Nanobody design against an SCP2 domain protein

The target is an SCP2 domain-containing protein from Hyphomicrobiales: MTPSPDATDDAVTRAFAGLPALLDEAPRLVARGRLLDCDCLIGPMARPFHAAIRAGRIVELAPSPVLMRSWRFSYRATPQAWSAYWQAEPKPGWHDLLALTKRGEAVLEGDLHPFMAHLQYFKDLLALPRQHFAAAVS

The starting binder is a 118-residue nanobody: EVQLQASGGGLVQPGGSLRLSCAASGITGSIYAMSWYRQAPGKQREVVATIFITGFLYYQDSVEGRFTISRDMAKNTVYLQMNSLKPEDTAVYFCNAFVLDDDFTFYWGQGTQVTVSS

Predicted starting complex, target first:
């Protein structure tokens, strides 16, 4: 069964909205980001969130519109790409943030340094919804 | 072999201008972004400007409005037009290409010295 594009976008938006709570329950991941202070845009292509990350914790997550907020980098992907990324066993090419970018399903822009310097932190952070999203489906 | 050839550095008075260029050759994947970085003596290397395959332009706050990054797709060349130069802009400037190959590789050029002396 394939949900409508609007239903997928809504599910993806809800998954992102829950990210700070998931991160608070992942102390090893927070510790990996202890040197990371960064404002960034993350989320669905059309409606990203502004995340304020301090010492590896999301201290504020603001939904779109994100006017009047500065940010270092943006990583946005189609709702379909996020849905594929969050499957319990994602298909090759849909399982990795840079692979999504290579496929044209994600767009990475801005100051690349904080993203690339903390790449594994962001890979693990943005995979957190897989715990709930994938378990509910399998 | 991937090579990035940077040129255009030099000595200039405050308020002056320079244009840096960086030609890339030997690249076998998609160049996702090309950047200029700089490193002043005793300081860490920092990004100055980036142009993305999407056309998005990123500038460090201290250079925005004074520097312009651009590219010539036919020549695989990126440029940095530096206007209203200040002594604080003195550094070795490096070009960089982020390539979406199998390893997602950053390739670096050799630096070119920019000196703004008062």
């Amino acid at each position: 069964m394939t949900p409508s594009p609007d239903a997928t976008d809504d599910a993806v938006t809800r998954a992102f909205a829950g990210l700070p709570a998931l991160l608070d329950e992942a102390p090893r991941l927070v510790a990996r980001g202890r040197l990371l202070d960064c404002d960034c845009l993350i989320g669905p292509m059309a409606r990203p969130f502004h995340a304020a990350i301090r010492a590896g914790r999301i201290v504020e997550l603001a939904p779109s519109p994100v006017l009047m907020r500065s940010w270092r980098f943006s990583y946005r992907a189609t709702p379909q790409a996020w849905s594929a990324y969050w499957q319990a066993e994602p298909k090759p090419g849909w399982h990795d943030l840079l692979a999504l970018t290579k496929r044209g399903e994600a767009v990475l822009e801005g100051d690349l340094h904080p993203f690339m310097a903390h790449l594994q932190y962001f890979k693990d952070l943005l995979a957190l919804p897989r715990q709930h999203f994938a378990a509910a489906v399998s | 072999e991937v090579q990035l050839q940077a040129s255009g550095g030099g000595l200039v008075q405050p308020g002056g201008s320079l244009r840096l260029s960086c030609a890339a050759s030997g690249i076998t994947g998609s160049i996702y972004a090309m950047s200029w970085y700089r490193q002043a003596p005793g300081k860490q290397r920092e990004v100055v400007a980036t142009i993305f395959i999407t056309g998005f332009l990123y500038y460090q706050d201290s250079v925005e409005g004074r520097f312009t990054i651009s590219r010539d797709m036919a020549k695989n060349t990126v440029y940095l037009q530096m206007n209203s130069l200040k002594p604080e802009d003195t550094a070795v400037y490096f070009c960089n290409a982020f390539v979406l190959d199998d390893d997602f590789t950053f390739y670096w050029g050799q630096g070119t010295q920019v000196t703004v002396s008062s």

The site combines a target strand carrying L108 and E109, a loop at G110 and D111, and helices bearing nonpolar L98, L112 and M116 as well as T101 and K102. Numbering runs sequentially along each chain, without an antibody scheme.

The nanobody uses all three binding loops. In CDR1, Y32 lies against target T101 and L108. In CDR2, F52, T54, F56 and Y58 meet the target's strand and loop. In CDR3, L100, D102, F104 and F106 reach the helices. Every structure and binding effect described here is computed rather than measured.

Suppose F52T/Y58V goes into the starting binder. What happens to binding? It likely weakens a great deal. Binder F52 originally covers the target from L108 to G110 plus L112, while Y58 rests on target G110 and hydrogen-bonds to D111. With both rings gone, the design has no reliable placement. Neither replacement is kept.

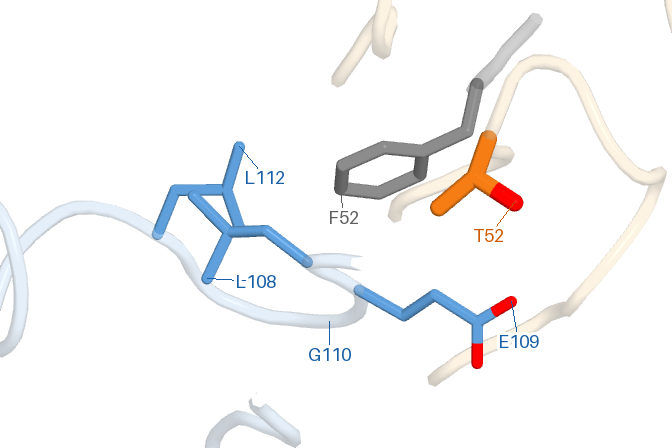
F52T beside target L108, E109, G110 and L112, with the old side chain gray, the new one orange and target residues blue. Here and below, any dashes link polar atoms that lie close in one sampled model; the text counts only contacts that most of the models share.

How does F98L/D101L change binding? It boosts predicted binding, making this the best design so far. Binder F98 only grazes the target, whereas leucine there settles against target L112 and M116. Binder D101 hardly reaches target K102, while L101 makes a backbone hydrogen bond to it.

Other contacts shift too. Binder L100 gains target L98, binder F104 gains target L97, and binder D103 forms a salt bridge with target K123. In exchange, target K102 loses its salt bridge with binder D102 and its contact with F104, and binder F56 leaves target W71. CDR3 may fit the helices better overall, though neither replacement can be credited alone. Both carry forward.

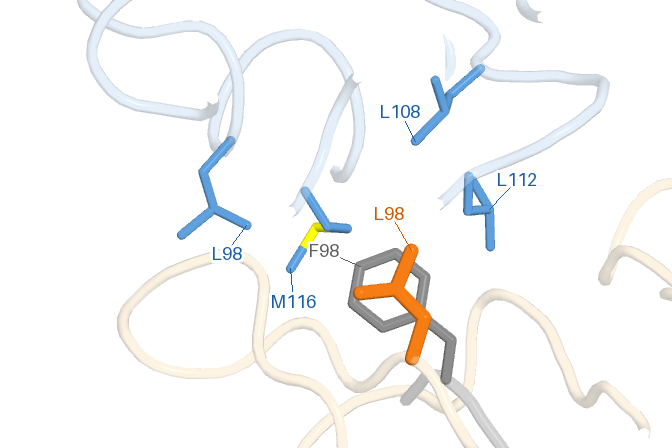
Binder F98L with target L98, L108, L112 and M116.

Is adding S35I/L98Y harmful or helpful to the complex? Very harmful, by prediction. Binder S35 just brushes target L112, and binder L98 sits against that residue and M116. Enlarging both may crowd this spot, although no dependable structure emerges to show it. The pair is dropped.

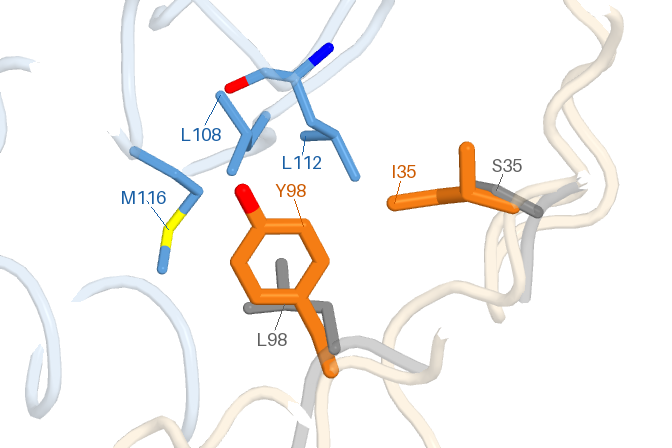
Binder S35I/L98Y overlaid on the earlier pose, with target L108, L112 and M116.

What's the verdict on F52S/Y58Q? Unfavorable, with much weaker binding expected than for the best design so far. Two rings that cover the target from L108 to L112 give way to polar side chains, and the binder's position becomes uncertain. Losing those broad packing surfaces is a plausible cause.

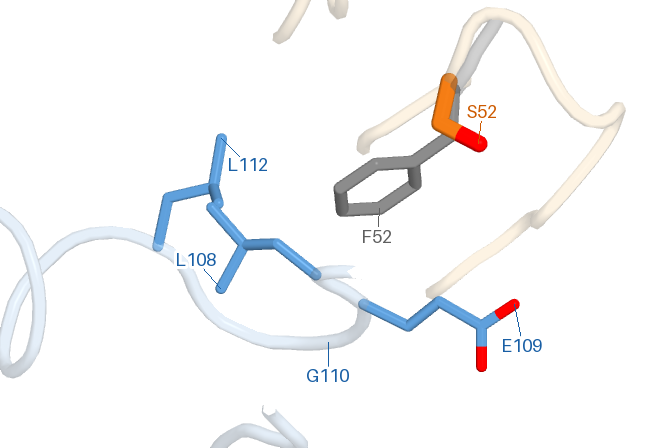
F52S placed on the earlier pose, with target L108, E109, G110 and L112.

How does D103E alter the interaction? The predicted interaction is sharply diminished. Binder D103 pairs with target K123, and glutamate offers the same charge on a side chain one carbon longer, yet no trustworthy complex results. The salt bridge or the loop's shape may depend on the shorter reach. D103 stays.

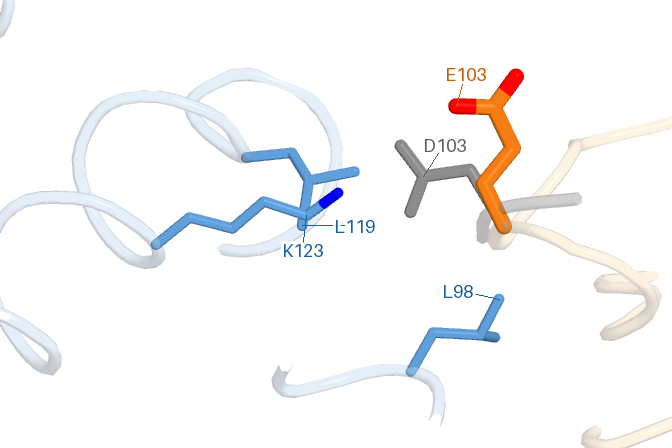
D103E laid onto the earlier pose, with target L98, L119 and K123.

If F56S is introduced, what happens to binding? It likely improves. Binder F56, already out of contact with target W71, rests against target E109, and serine does the same. A small polar group may suit that charged neighbor better, but the contacts alone don't explain the gain. F56S joins F98L/D101L in the best design so far.

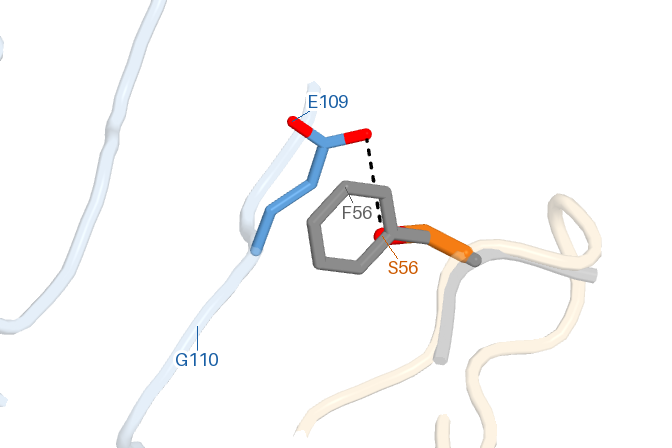
F56S next to target E109 and G110.

What does adding F52Y/L101D do to binding? It badly erodes predicted binding, leaving no clear bound arrangement. Tyrosine adds a hydroxyl to a ring that lies against target L108 and L112, where a polar group could be costly to bury. Aspartate restores the original charge at binder position 101, beside target K102. Either could be responsible, and neither is kept.

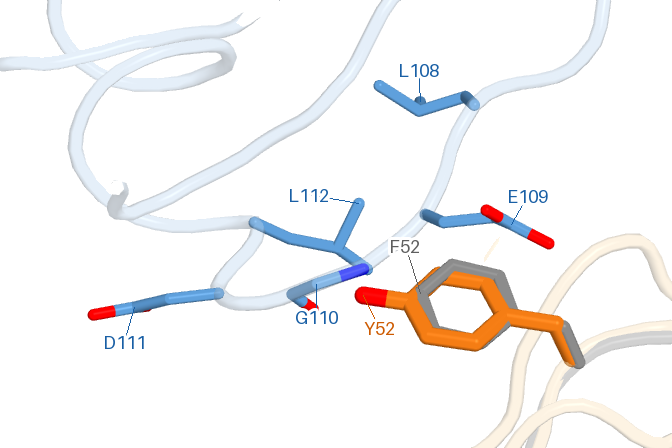
F52Y overlaid on the earlier pose, with target L108 through L112.

Does Y32G/S56M help or harm the complex? The modelled effect is severe harm. Binder Y32 lies against target T101 and L108 and hydrogen-bonds to the L108 backbone, work that glycine has no side chain to do. Methionine meanwhile adds bulk beside target E109. Losing the tyrosine seems the likelier cause, but the replacements come together and the new contacts are unknown.

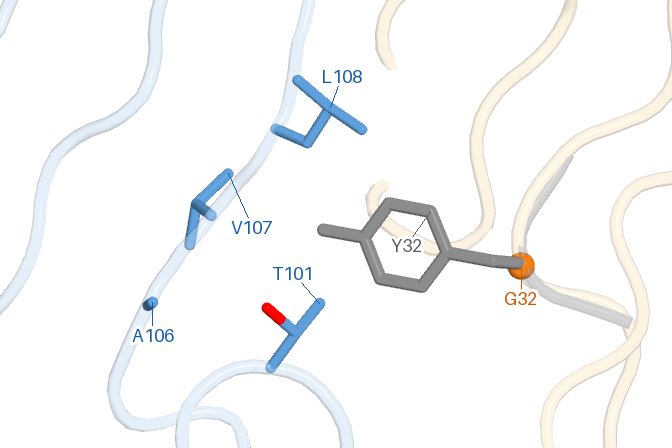
Y32G placed on the earlier pose, with target T101, A106, V107 and L108.

What's the call on F52L/L101I? Strongly unfavorable in the prediction, with no settled binding position. Both replacements stay nonpolar, but leucine lacks the flat face that binder F52 presents to the target strand. Isoleucine branches near the main chain and could disturb the backbone hydrogen bond to target K102. Nonpolar character alone appears insufficient.

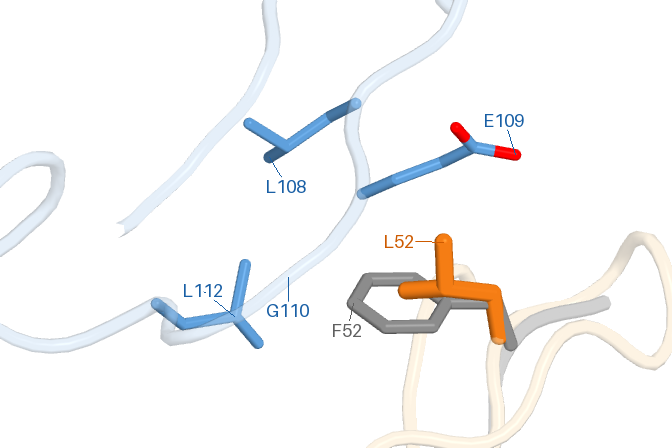
F52L laid onto the earlier pose, with target L108, E109, G110 and L112.

How is the interaction affected by Y58N/D102N? It is expected to be greatly diminished. Binder D102 only skims target L98, whereas binder Y58 lies across target G110 and D111. That casts more suspicion on the missing ring, though the design yields no credible structure to inspect.

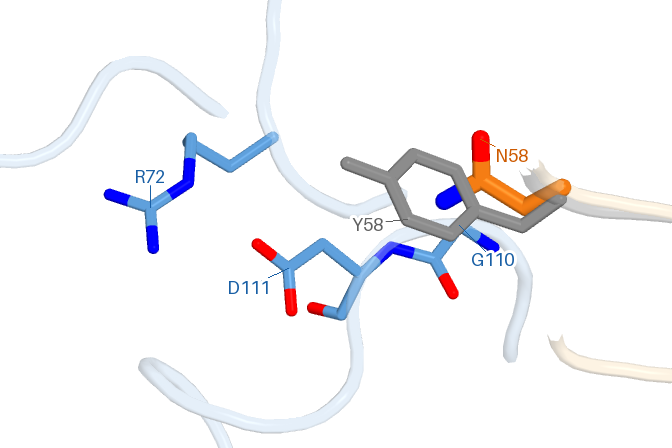
Y58N overlaid on the earlier pose, with target R72, G110 and D111.

Suppose the binder takes on L101F. What happens to predicted binding? Probably little change at all. Leucine and phenylalanine both make the backbone hydrogen bond to target K102, which may be why exchanging these side chains matters so little. The best design so far keeps L101.

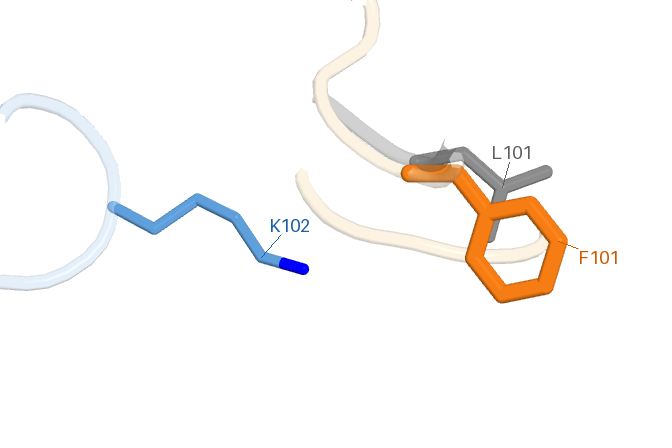
Binder L101F beside target K102.

How does F52S alone change binding? It heavily erodes computed binding, and the binder can no longer be placed with any assurance. This time no second replacement shares the blame. Serine is presumably too small and polar to stand in for a ring spanning target L108, E109, G110 and L112.

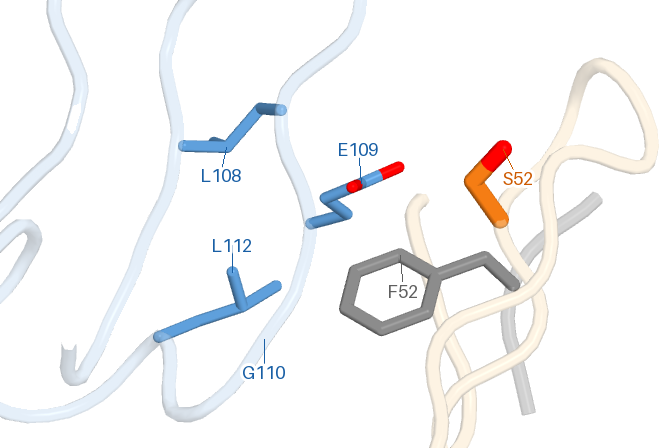
F52S with target L108, E109, G110 and L112.

Is Y58R helpful or harmful? It is predicted to be very harmful. Arginine might look like a natural partner for acidic target D111, but no convincing bound structure appears. The tyrosine's flat contact with target G110 and D111 seems to offer something that a flexible, positive side chain cannot.

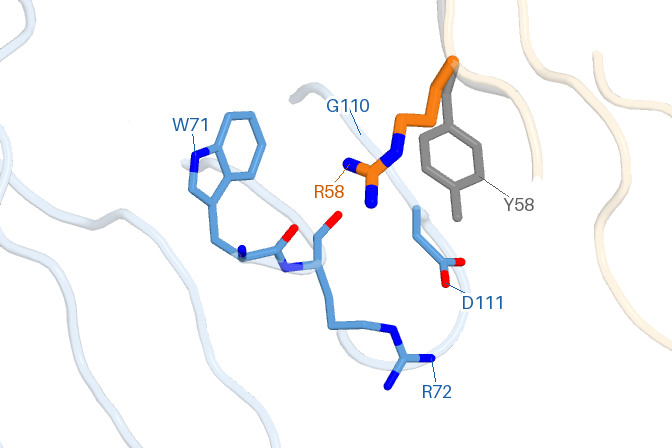
Y58R placed on the earlier pose, with target W71, R72, G110 and D111.

What's the verdict on Y32F? Unfavorable, with far weaker predicted binding and an unresolved placement. Phenylalanine keeps the ring that meets target T101 and L108 and lacks only the hydroxyl. This suggests that the tyrosine's hydrogen bond to the target L108 backbone is an important anchor.

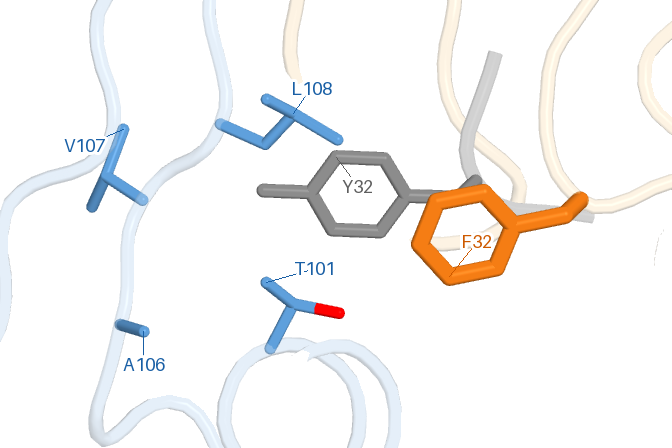
Y32F with target T101, A106, V107 and L108.

How does S56Y/Y58L alter the interaction? The modelled interaction is much diminished, with no firm picture of the new contacts. A large ring returns beside target E109, while the ring over target G110 and D111 disappears. Both moves go against earlier single-replacement results, so both may contribute.

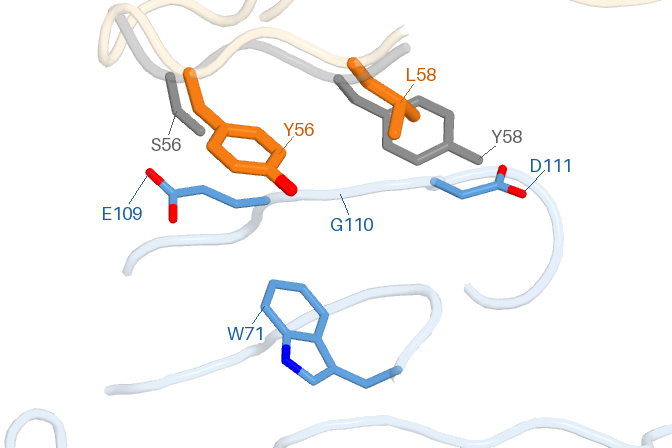
S56Y/Y58L with target W71, E109, G110 and D111.

Say Y32R/F52Y is introduced. What becomes of binding? It probably weakens drastically, and the prediction finds no dependable fit. Arginine is unlikely to reproduce both the packing and the hydrogen bond of binder Y32 at target L108, and the added hydroxyl at binder position 52 may sit poorly near target L112. Their effects can't be separated here.

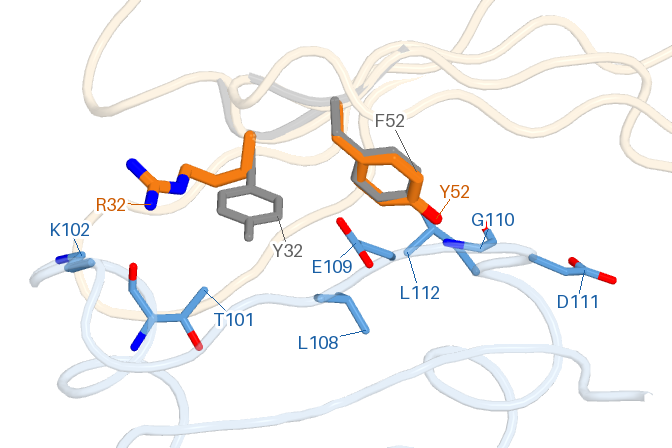
Y32R/F52Y laid onto the earlier pose, with target T101, K102 and L108 through L112.

The best design overall carries F56S/F98L/D101L. It has a well-defined modelled interface and is predicted to be far better than the start: EVQLQASGGGLVQPGGSLRLSCAASGITGSIYAMSWYRQAPGKQREVVATIFITGSLYYQDSVEGRFTISRDMAKNTVYLQMNSLKPEDTAVYFCNALVLLDDFTFYWGQGTQVTVSS

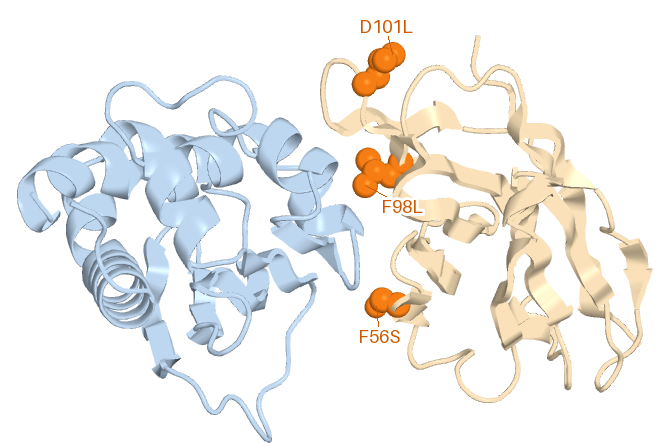
The whole final complex, with the target pale blue, the binder pale orange and the F56S/F98L/D101L side chains as orange spheres.

Along the target's strand and loop, the predictions favor three aromatic binder residues: tyrosine at 32, with its hydroxyl available to the target L108 backbone, phenylalanine at 52 against target L108 and L112, and tyrosine at 58 over target G110 and D111. At binder position 56, beside target E109, they prefer small, polar serine to phenylalanine.

Against the helices, the favored design puts binder L98 and F106 on target L112 and M116, binder L100 on target L98, T101 and K102, and binder F104 in a largely nonpolar patch that includes target L97, F115 and L119. Binder position 101 accepts leucine or phenylalanine while keeping its backbone hydrogen bond, and position 103 favors aspartate opposite target K123. The predictions argue against replacing the rings at binder positions 32, 52 and 58, enlarging 35 and 98 together, or assuming that a replacement as modest as Y32F or D103E is safe.